The target is a thioredoxin-like fold domain-containing protein from Bacillales.

Target sequence: MNKNDLIEIFPSVVTNQTDCCDSDNNSEEGCCEESNQFFEESLELKEQLKEHFDKLVNVHLYNYELSMDRVLAQKKLSQLIQERGFGNISEDSVLRYVTPAVVVNGTLVSFATKPQMESVLKVLNK

Starting nanobody, numbered sequentially along its chain: QVQLVESGGGLVQPGGSLRLSCAASGFTLSTYYTAWFRQAPGKEREGVSWLSSDGRPPTYVDSVKDRFTISRHNANNTVYLQMNMLKPEDTAIYYCAAIDASRYIAGKDDFQYWGQGTQVTVSS

In silico complex, binder last:
């Protein structure tokens, strides 16, 4: 364990709105409300890391409303996906297709799937 | 016994379409992250499209987006790759791969199960 360890969490930009915006005239309150369960999974990982490591690692949860975070996420993820043999996904598309993602000390440990504590621990404990 | 079997490859003219199938046995695909990879002659195997187990939209590499569609049909435990507007550059052996969604995915070498591949040839 190294106090300089950096864990970067790239939350999903995807929402679950296809279930809510059916043309069948469902109850609109709560039905068409955007539910971002996929973002919550990234926040959950951040909380799990804080519980497990306290202040021993640095955890950055990207906020795409900040232009610097958005641009950096686009550049980092596009490069990492290509380096890992998954082909080329442009910076313009990468947040939609690759998030949620987890990067530990510059190494991509998961993408486009639920972020899990086990994947972080496996990399750090090597 | 876990197995992935691809089918649906063949010879097709440019602009044509093919539908690849990847049938799974020994496990339930809906709980797996699944992907299509391809390997052209003399090149490294590369990702084409992937589909998570949790309702996220599918992912495509830039060279195939808007032409290829990945889908999963849970009733027959099969993942499909619909390939439209095929180009000679799409010629390759196409592989289906899967990894348990409870595991991490950091690269193509992490996939647990691979099919034997199906040849797609796009030639006039």
């Amino acid at each position: 364990m190294n106090k300089n360890d950096l864990i970067e969490i790239f939350p999903s930009v995807v929402t679950n709105q296809t279930d809510c915006c059916d043309s069948d005239n469902n109850s609109e309150e709560g039905c068409c409300e955007e539910s971002n369960q996929f973002f919550e999974e990234s926040l959950e990982l951040k909380e799990q890391l804080k519980e497990h490591f306290d202040k021993l690692v640095n955890v950055h949860l990207y906020n795409y409303e900040l232009s610097m975070d958005r641009v950096l996420a686009q550049k980092k993820l596009s490069q990492l996906i290509q380096e890992r043999g998954f082909g080329n996904i442009s910076e313009d598309s990468v947040l939609r297709y690759v998030t949620p993602a987890v990067v530990v000390n510059g190494t991509l440990v998961s993408f486009a799937t639920k972020p899990q504590m086990e994947s972080v621990l496996k990399v750090l404990n090597k | 016994q876990v197995q992935l079997v691809e089918s649906g490859g063949g010879l097709v003219q440019p602009g044509g379409s093919l539908r690849l199938s990847c049938a799974a046995s020994g496990f339930t695909l809906s709980t797996y992250y699944t992907a299509w990879f391809r390997q052209a002659p003399g090149k490294e195997r590369e990702g084409v499209s992937w589909l998570s187990s949790d309702g996220r939209p599918p992912t495509y590499v830039d060279s195939v987006k808007d032409r290829f569609t990945i889908s999963r049909h849970n009733a027959n435990n099969t993942v499909y790759l619909q390939m439209n507007m095929l180009k000679p550059e799409d010629t390759a052996i196409y592989y289906c791969a899967a990894i348990d969604a409870s595991r991490y995915i950091a690269g193509k070498d992490d996939f647990q199960y691979w099919g034997q591949g199906t040849q797609v040839t796009v030639s006039s």

All structures and effects on binding described here come from a prediction model, not from laboratory measurement.

## Mutant 1

The binder change Pro58Arg + Tyr104Pro is predicted to strengthen binding and gives the new template, the best design so far. In CDR3, Tyr104 lies against target Val109, Ser119 and Lys122, whereas proline keeps only Ser119. Arg58 in CDR2 merely grazes the target. The binder shifts, pairing its Gly47 and Ile105 backbones with those of target Gly87 and Phe111 and parting its Arg103 from the like-charged target Lys122. This repositioning may explain the gain, though neither change is isolated.

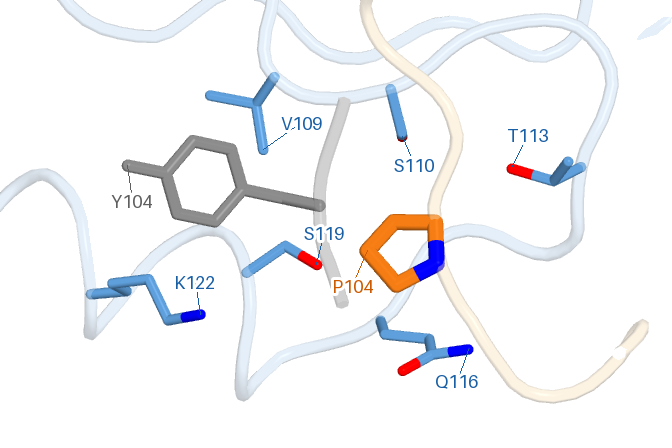
Tyr104Pro, with the old side chain gray, the new one orange, and target residues including Val109, Ser119 and Lys122 blue. Dashes in these pictures mark polar contacts in a single prediction; the text goes by what most predictions agree on, which may be fewer bonds.

## Mutant 2

With Asp54Tyr + Gly55Tyr + Ala106Asp, computed binding goes down sharply, so the template stands. In it, CDR2 residues Asp54 and Gly55 sit by target Phe38, and Ala106 in CDR3 touches target Val109. Two bulky rings might crowd CDR2, and a carboxylate might suit the valine poorly, but the mutant cannot be placed reliably enough to tell.

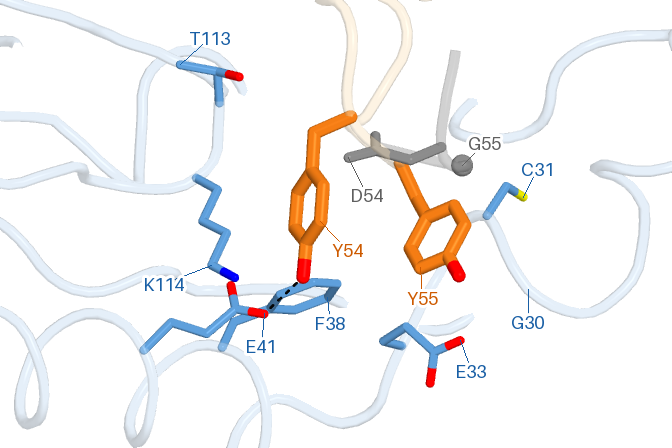
Asp54Tyr + Gly55Tyr with target Glu33, Phe38 and Glu41.

## Mutant 3

Tyr33Phe + Arg58Pro + Arg103Leu ranks higher and becomes the template. Tyr33 in CDR1 rests on target Thr113, and phenylalanine extends the contact to target Phe111 and Ala112, suggesting that this patch suits a ring without a hydroxyl. Position 58 regains its original proline, while Leu103 has no lasting partner. Binder Trp50 and Val61 also gain contact with target Tyr97 and Ile89, respectively. The credit cannot be divided among the changes.

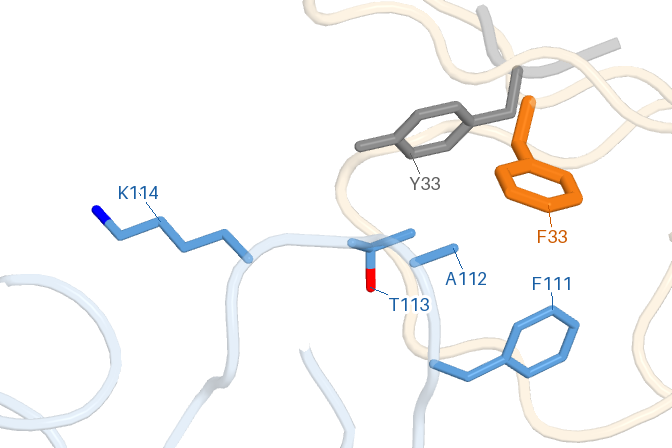
Tyr33Phe with target Phe111, Ala112 and Thr113.

## Mutant 4

Pro57Ile + Ala106Leu is predicted to bind worse and is set aside. Pro57 in CDR2 leans on target Val14, but isoleucine moves to target Phe38, Pro100, Ala112 and Thr113. Leu106 trades alanine's contacts with target Leu108 and Val109 for a backbone hydrogen bond to target Arg84. As the binder shifts, its Gly47 loses target Gly87 and its Trp50 leaves target Tyr97, losses that may outweigh the new contacts.

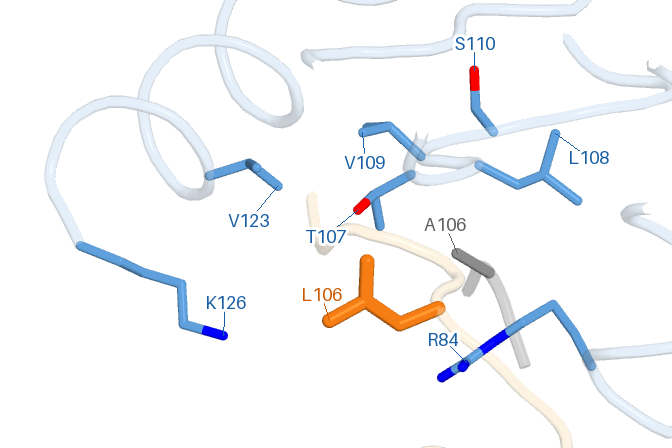
Ala106Leu with target Arg84, Leu108 and Val109.

## Mutant 5

Arg56Ser is predicted to weaken binding greatly and is not kept. This CDR2 arginine does two jobs, lying along target Phe38 and Pro100 while forming a salt bridge with target Glu41. Serine is short and uncharged, so it can probably do neither, and no dependable arrangement of the complex emerges.

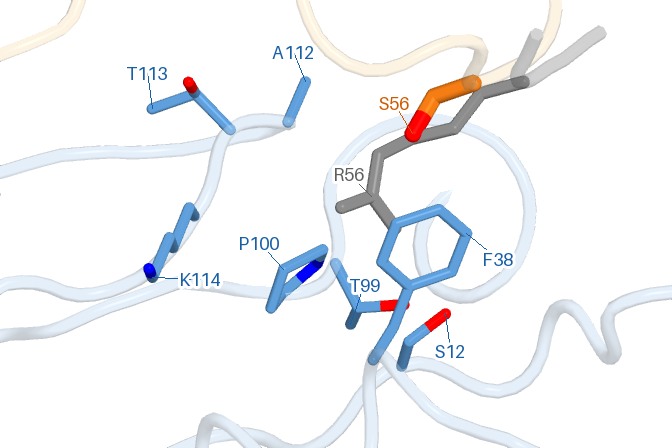
Arg56Ser with target Phe38, Pro100 and Thr113.

## Mutant 6

Trp50Leu + Pro58Val + Ile105Asn ranks far lower, leaving the template unchanged. Trp50 in CDR2 spans a hydrophobic cluster of target Phe86, Ile89, Tyr97 and Phe111. Ile105 in CDR3 covers target Phe111 and Thr113, while Pro58 only brushes the surface. Shrinking the tryptophan and making the isoleucine polar plausibly reduce hydrophobic burial, although the mutant's position on the target is uncertain.

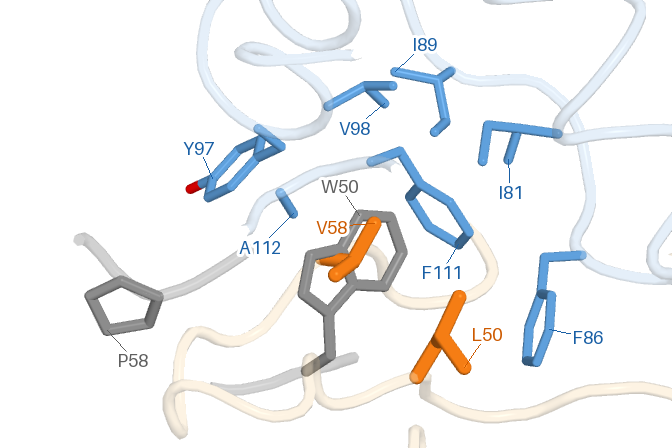
Trp50Leu + Pro58Val with target Phe86, Ile89, Tyr97 and Phe111.

## Mutant 7

Computed binding goes down steeply for Trp50Ile + Arg56Thr + Pro57Leu, which is discarded. These CDR2 changes remove the broad indole ring, the charge facing target Glu41 and the proline against target Val14. No trustworthy complex is predicted. Given mutant 5, losing the arginine could suffice, so this result says little about the other two positions.

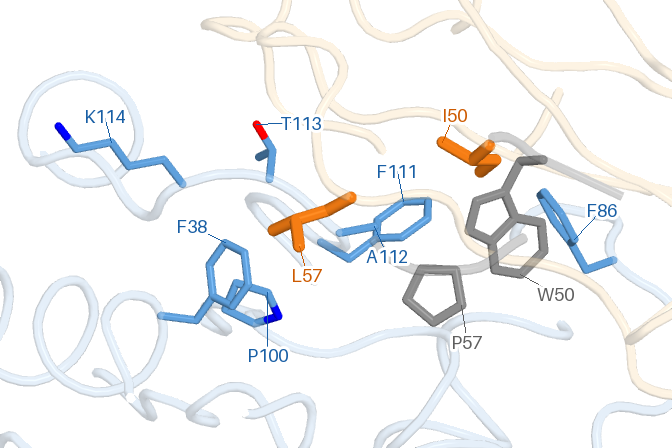
Trp50Ile + Pro57Leu with target Phe38, Phe86, Pro100 and Phe111.

## Mutant 8

Asp54Asn + Pro58Gly is predicted to bind worse, and the template remains. The original residues only skim target Phe38 and Tyr97, and their replacements make no persistent contact. Elsewhere, binder Phe33, Val61 and Lys108 lose their packing with target Thr113, Ile89 and Gly85, respectively. Exchanging rigid proline for flexible glycine may loosen CDR2, but the asparagine could also contribute.

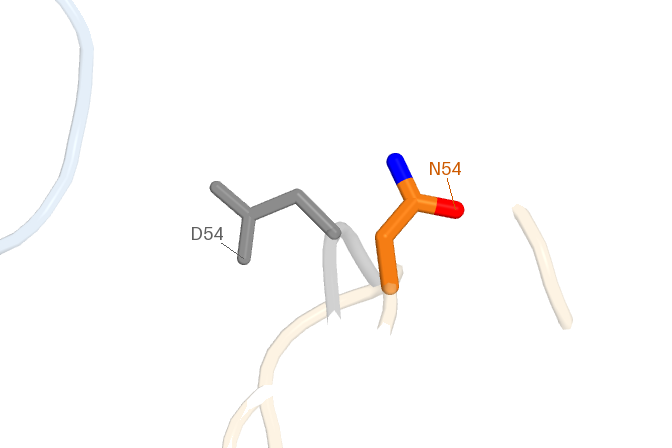
Asp54Asn, with the old binder superimposed on the new pose and no target residue near enough to draw.

## Mutant 9

With Thr59Asn, computed binding goes up, and the change is carried forward. Both side chains at this CDR2 position touch target Tyr97, so the benefit seems to arise around them. Binder Trp50 gains a hydrogen bond to that tyrosine's backbone, framework Tyr60 settles against the same residue, and Arg56 reaches target Thr113. These gains apparently outweigh lost CDR3 contacts with target Gln116 and Phe111.

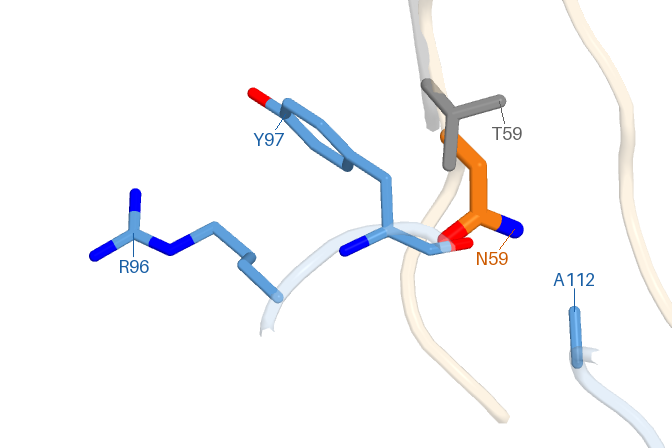
Thr59Asn with target Arg96, Tyr97 and Ala112.

## Mutant 10

Ala101Val ranks about the same and is not adopted. Ala101 in CDR3 hydrogen-bonds through its backbone to target Gln116, whereas valine makes only glancing contact with target Thr113 and Gln116. A new hydrogen bond from binder Ser52 to target Thr113 may compensate.

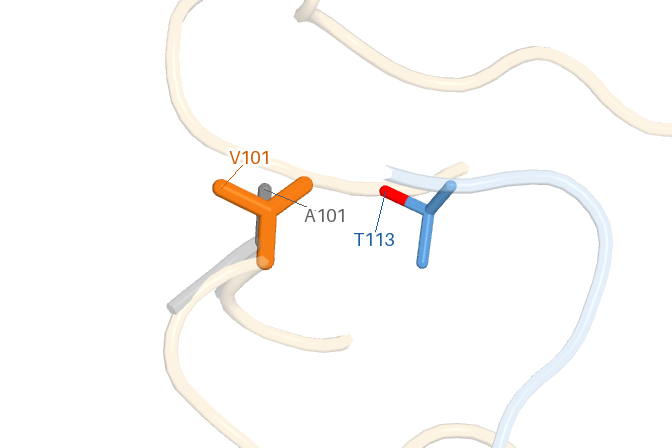
Ala101Val with target Thr113.

## Mutant 11

Asn59Phe + Pro104Leu is predicted to bind much worse and is dropped. Phe59 retains target Tyr97 and reaches target Ile89, but binder Trp50 and Val61 both lose that isoleucine, and Trp50 also loses its hydrogen bond to Tyr97. The new ring may be displacing its neighbors. Meanwhile, Leu104 exchanges proline's contacts with target Ser119 and Lys122 for target Ser110. Either change could be responsible.

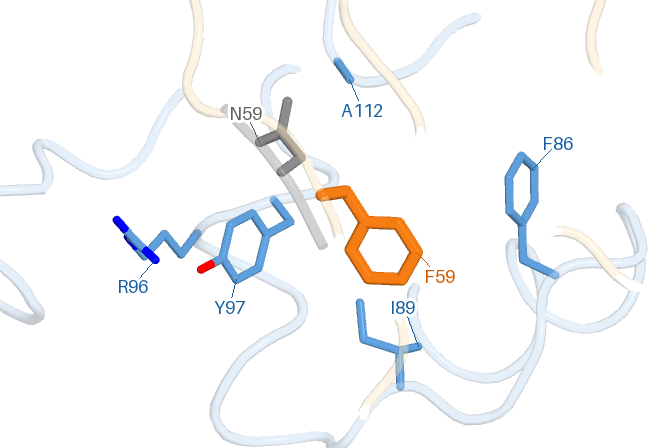
Asn59Phe with target Phe86, Ile89 and Tyr97.

## Mutant 12

Gly55Asp leaves computed binding essentially unchanged, and the template keeps glycine. Gly55 scarcely meets target Phe38, and aspartate finds no stable partner, though binder Ser52 gains a hydrogen bond to target Thr113. The added charge is probably tolerated because it lies outside the contact surface.

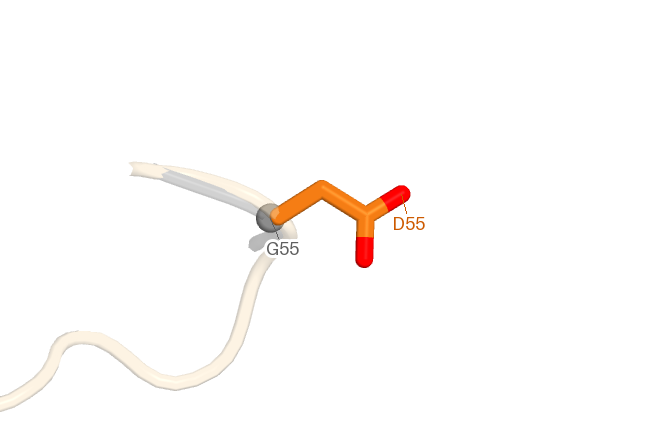
Gly55Asp, with no target residue close enough to show.

## Mutant 13

Pro57Tyr ranks far lower and is rejected. Tyrosine leaves target Val14 for Phe38, Pro100, Ala112 and Thr113, and hydrogen-bonds to target Glu41. However, binder Gly47 loses its backbone bond to target Gly87, and Trp50 loses both its packing and its hydrogen bond with target Tyr97. The resemblance to mutant 4 suggests that a larger residue here gains local contacts at the expense of the wider fit.

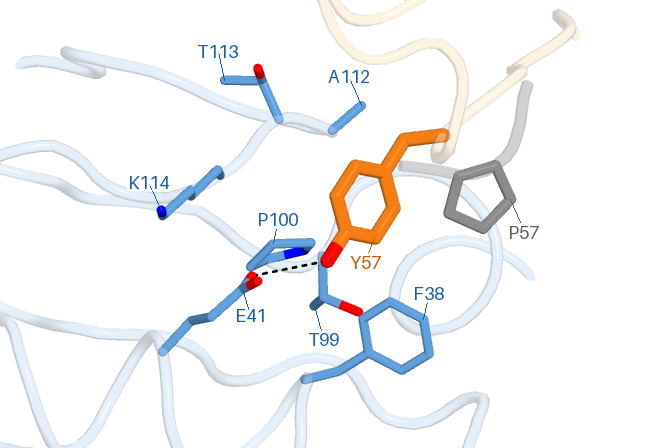
Pro57Tyr with target Phe38, Glu41 and Pro100, the old binder overlaid on the new pose.

## Mutant 14

Arg56Leu + Ala101His + Gly107Tyr is predicted to weaken binding, so the template holds. Leu56 preserves arginine's packing with target Phe38, Pro100 and Thr113 but cannot form the salt bridge. In CDR3, His101 hydrogen-bonds to target Gln116, and Tyr107 rests on target Arg84, which glycine hardly reaches. Binder Ile105 loses its backbone bond to target Phe111, and Ala106 leaves target Leu108. Both the missing charge and the disturbed CDR3 may matter.

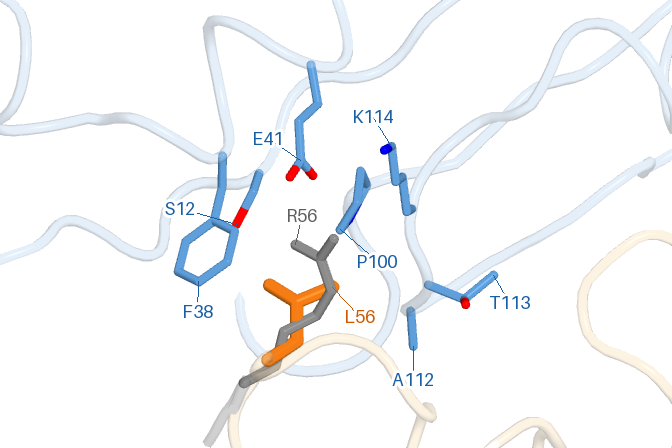
Arg56Leu with target Phe38, Glu41, Pro100 and Thr113.

## Mutant 15

For Asp54Gln + Arg56Trp + Ile105Val, computed binding goes down by a wide margin, and none of the changes is kept. Gln54 removes a negative charge near target Glu41 and meets target Phe38, while Val105 retains isoleucine's contacts. Trp56 forfeits the salt bridge and only grazes target Thr15 and Phe38, making it the likeliest cause, though it is not tested alone.

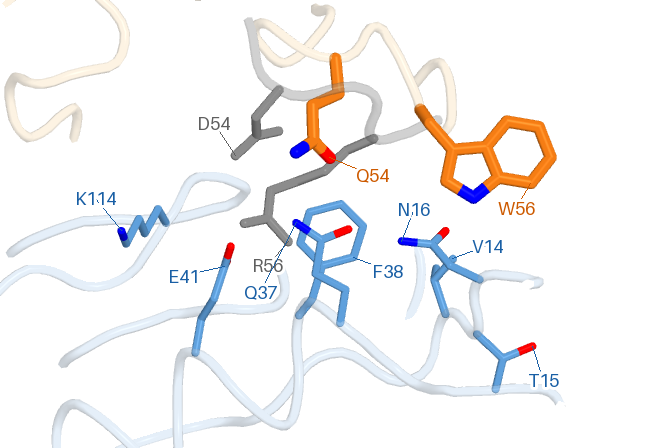
Asp54Gln + Arg56Trp with target Thr15, Phe38 and Glu41.

## Mutant 16

Ala106Ile is predicted to bind better and becomes the template. Isoleucine keeps alanine's contact with target Leu108 but gives up target Val109 and the backbone bond to target Arg84. The binder's own Phe111 gains contact with target Phe86, while Ile105 loses its backbone bond to target Phe111. The larger, branched side chain may cover Leu108 more effectively, although the contacts alone do not explain the gain.

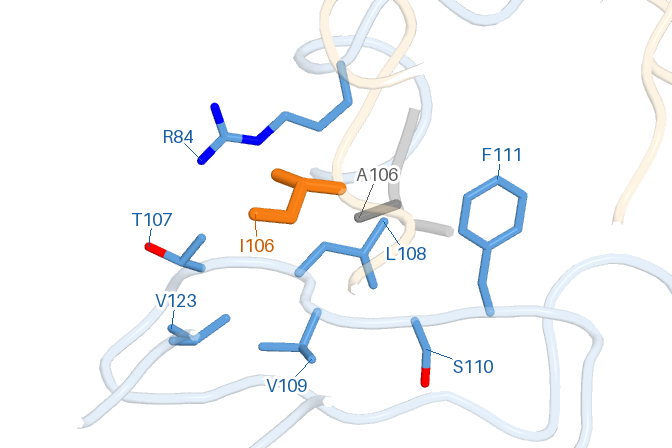
Ala106Ile with target Arg84, Leu108 and Val109.

## Mutant 17

Arg56Lys is predicted to weaken binding severely, and arginine stays. Lysine retains the salt bridge to target Glu41 and the packing with target Phe38 and Pro100, but misses Thr113. Binder Tyr60, Asp62 and Ala101 also lose interactions. Positive charge thus seems insufficient, and arginine's longer reach and flat guanidinium group may help to seat the whole binder.

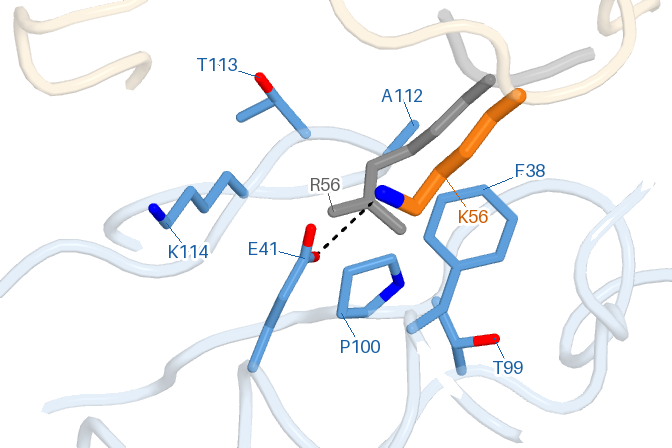
Arg56Lys with target Phe38, Glu41, Pro100 and Thr113.

## Mutant 18

Ile105Leu ranks lower and is not retained. Both isomers touch target Phe111 and pair their backbone with that of target Val109, so the local contacts offer no explanation. Binder Ala101 does lose its hydrogen bond to target Gln116, hinting at a change in the shape of CDR3.

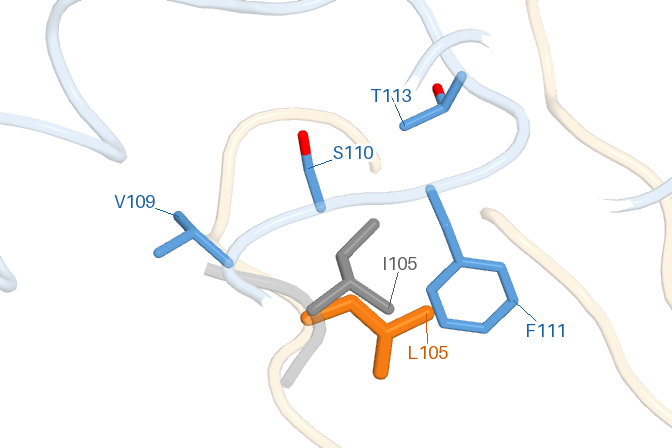
Ile105Leu with target Val109, Ser110 and Phe111.

## The resulting design

Mutant 16 is the best overall and ranks far higher than the starting nanobody. It carries Tyr33Phe + Thr59Asn + Arg103Leu + Tyr104Pro + Ala106Ile.

Final sequence: QVQLVESGGGLVQPGGSLRLSCAASGFTLSTYFTAWFRQAPGKEREGVSWLSSDGRPPNYVDSVKDRFTISRHNANNTVYLQMNMLKPEDTAIYYCAAIDASLPIIGKDDFQYWGQGTQVTVSS

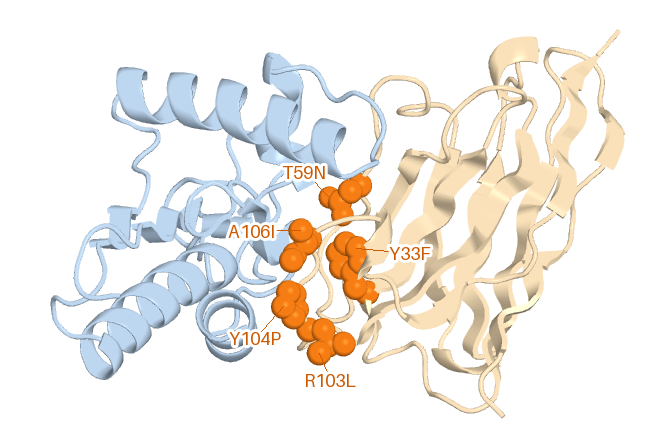
The final complex, with the target pale blue, the binder pale orange and side chains that differ from the start as orange spheres.

In CDR2, the predictions favor arginine at binder position 56, combining a salt bridge to target Glu41 with packing against target Phe38, Pro100 and Thr113. They also favor compact Pro57 and a small amide, Asn59, beside target Tyr97. Aromatic Trp50 and Phe33 cover the target surface around Phe86, Ile89 and Phe111, although neither is varied alone. Framework Gly47, Val61 and Asp62 hold the target loop from Gly85 to Ser90.

In CDR3, the favored side chains are nonpolar: isoleucines at 105 and 106 against the target strand from Leu108 to Phe111 and, less certainly, Leu103 and Pro104 against the target helix around Lys122.

The predictions argue against replacing binder Arg56, even with lysine, enlarging Pro57, or exchanging Ile105 for leucine. They also disfavor changes that add local contacts while pulling Trp50 and the framework away from their partners on the target.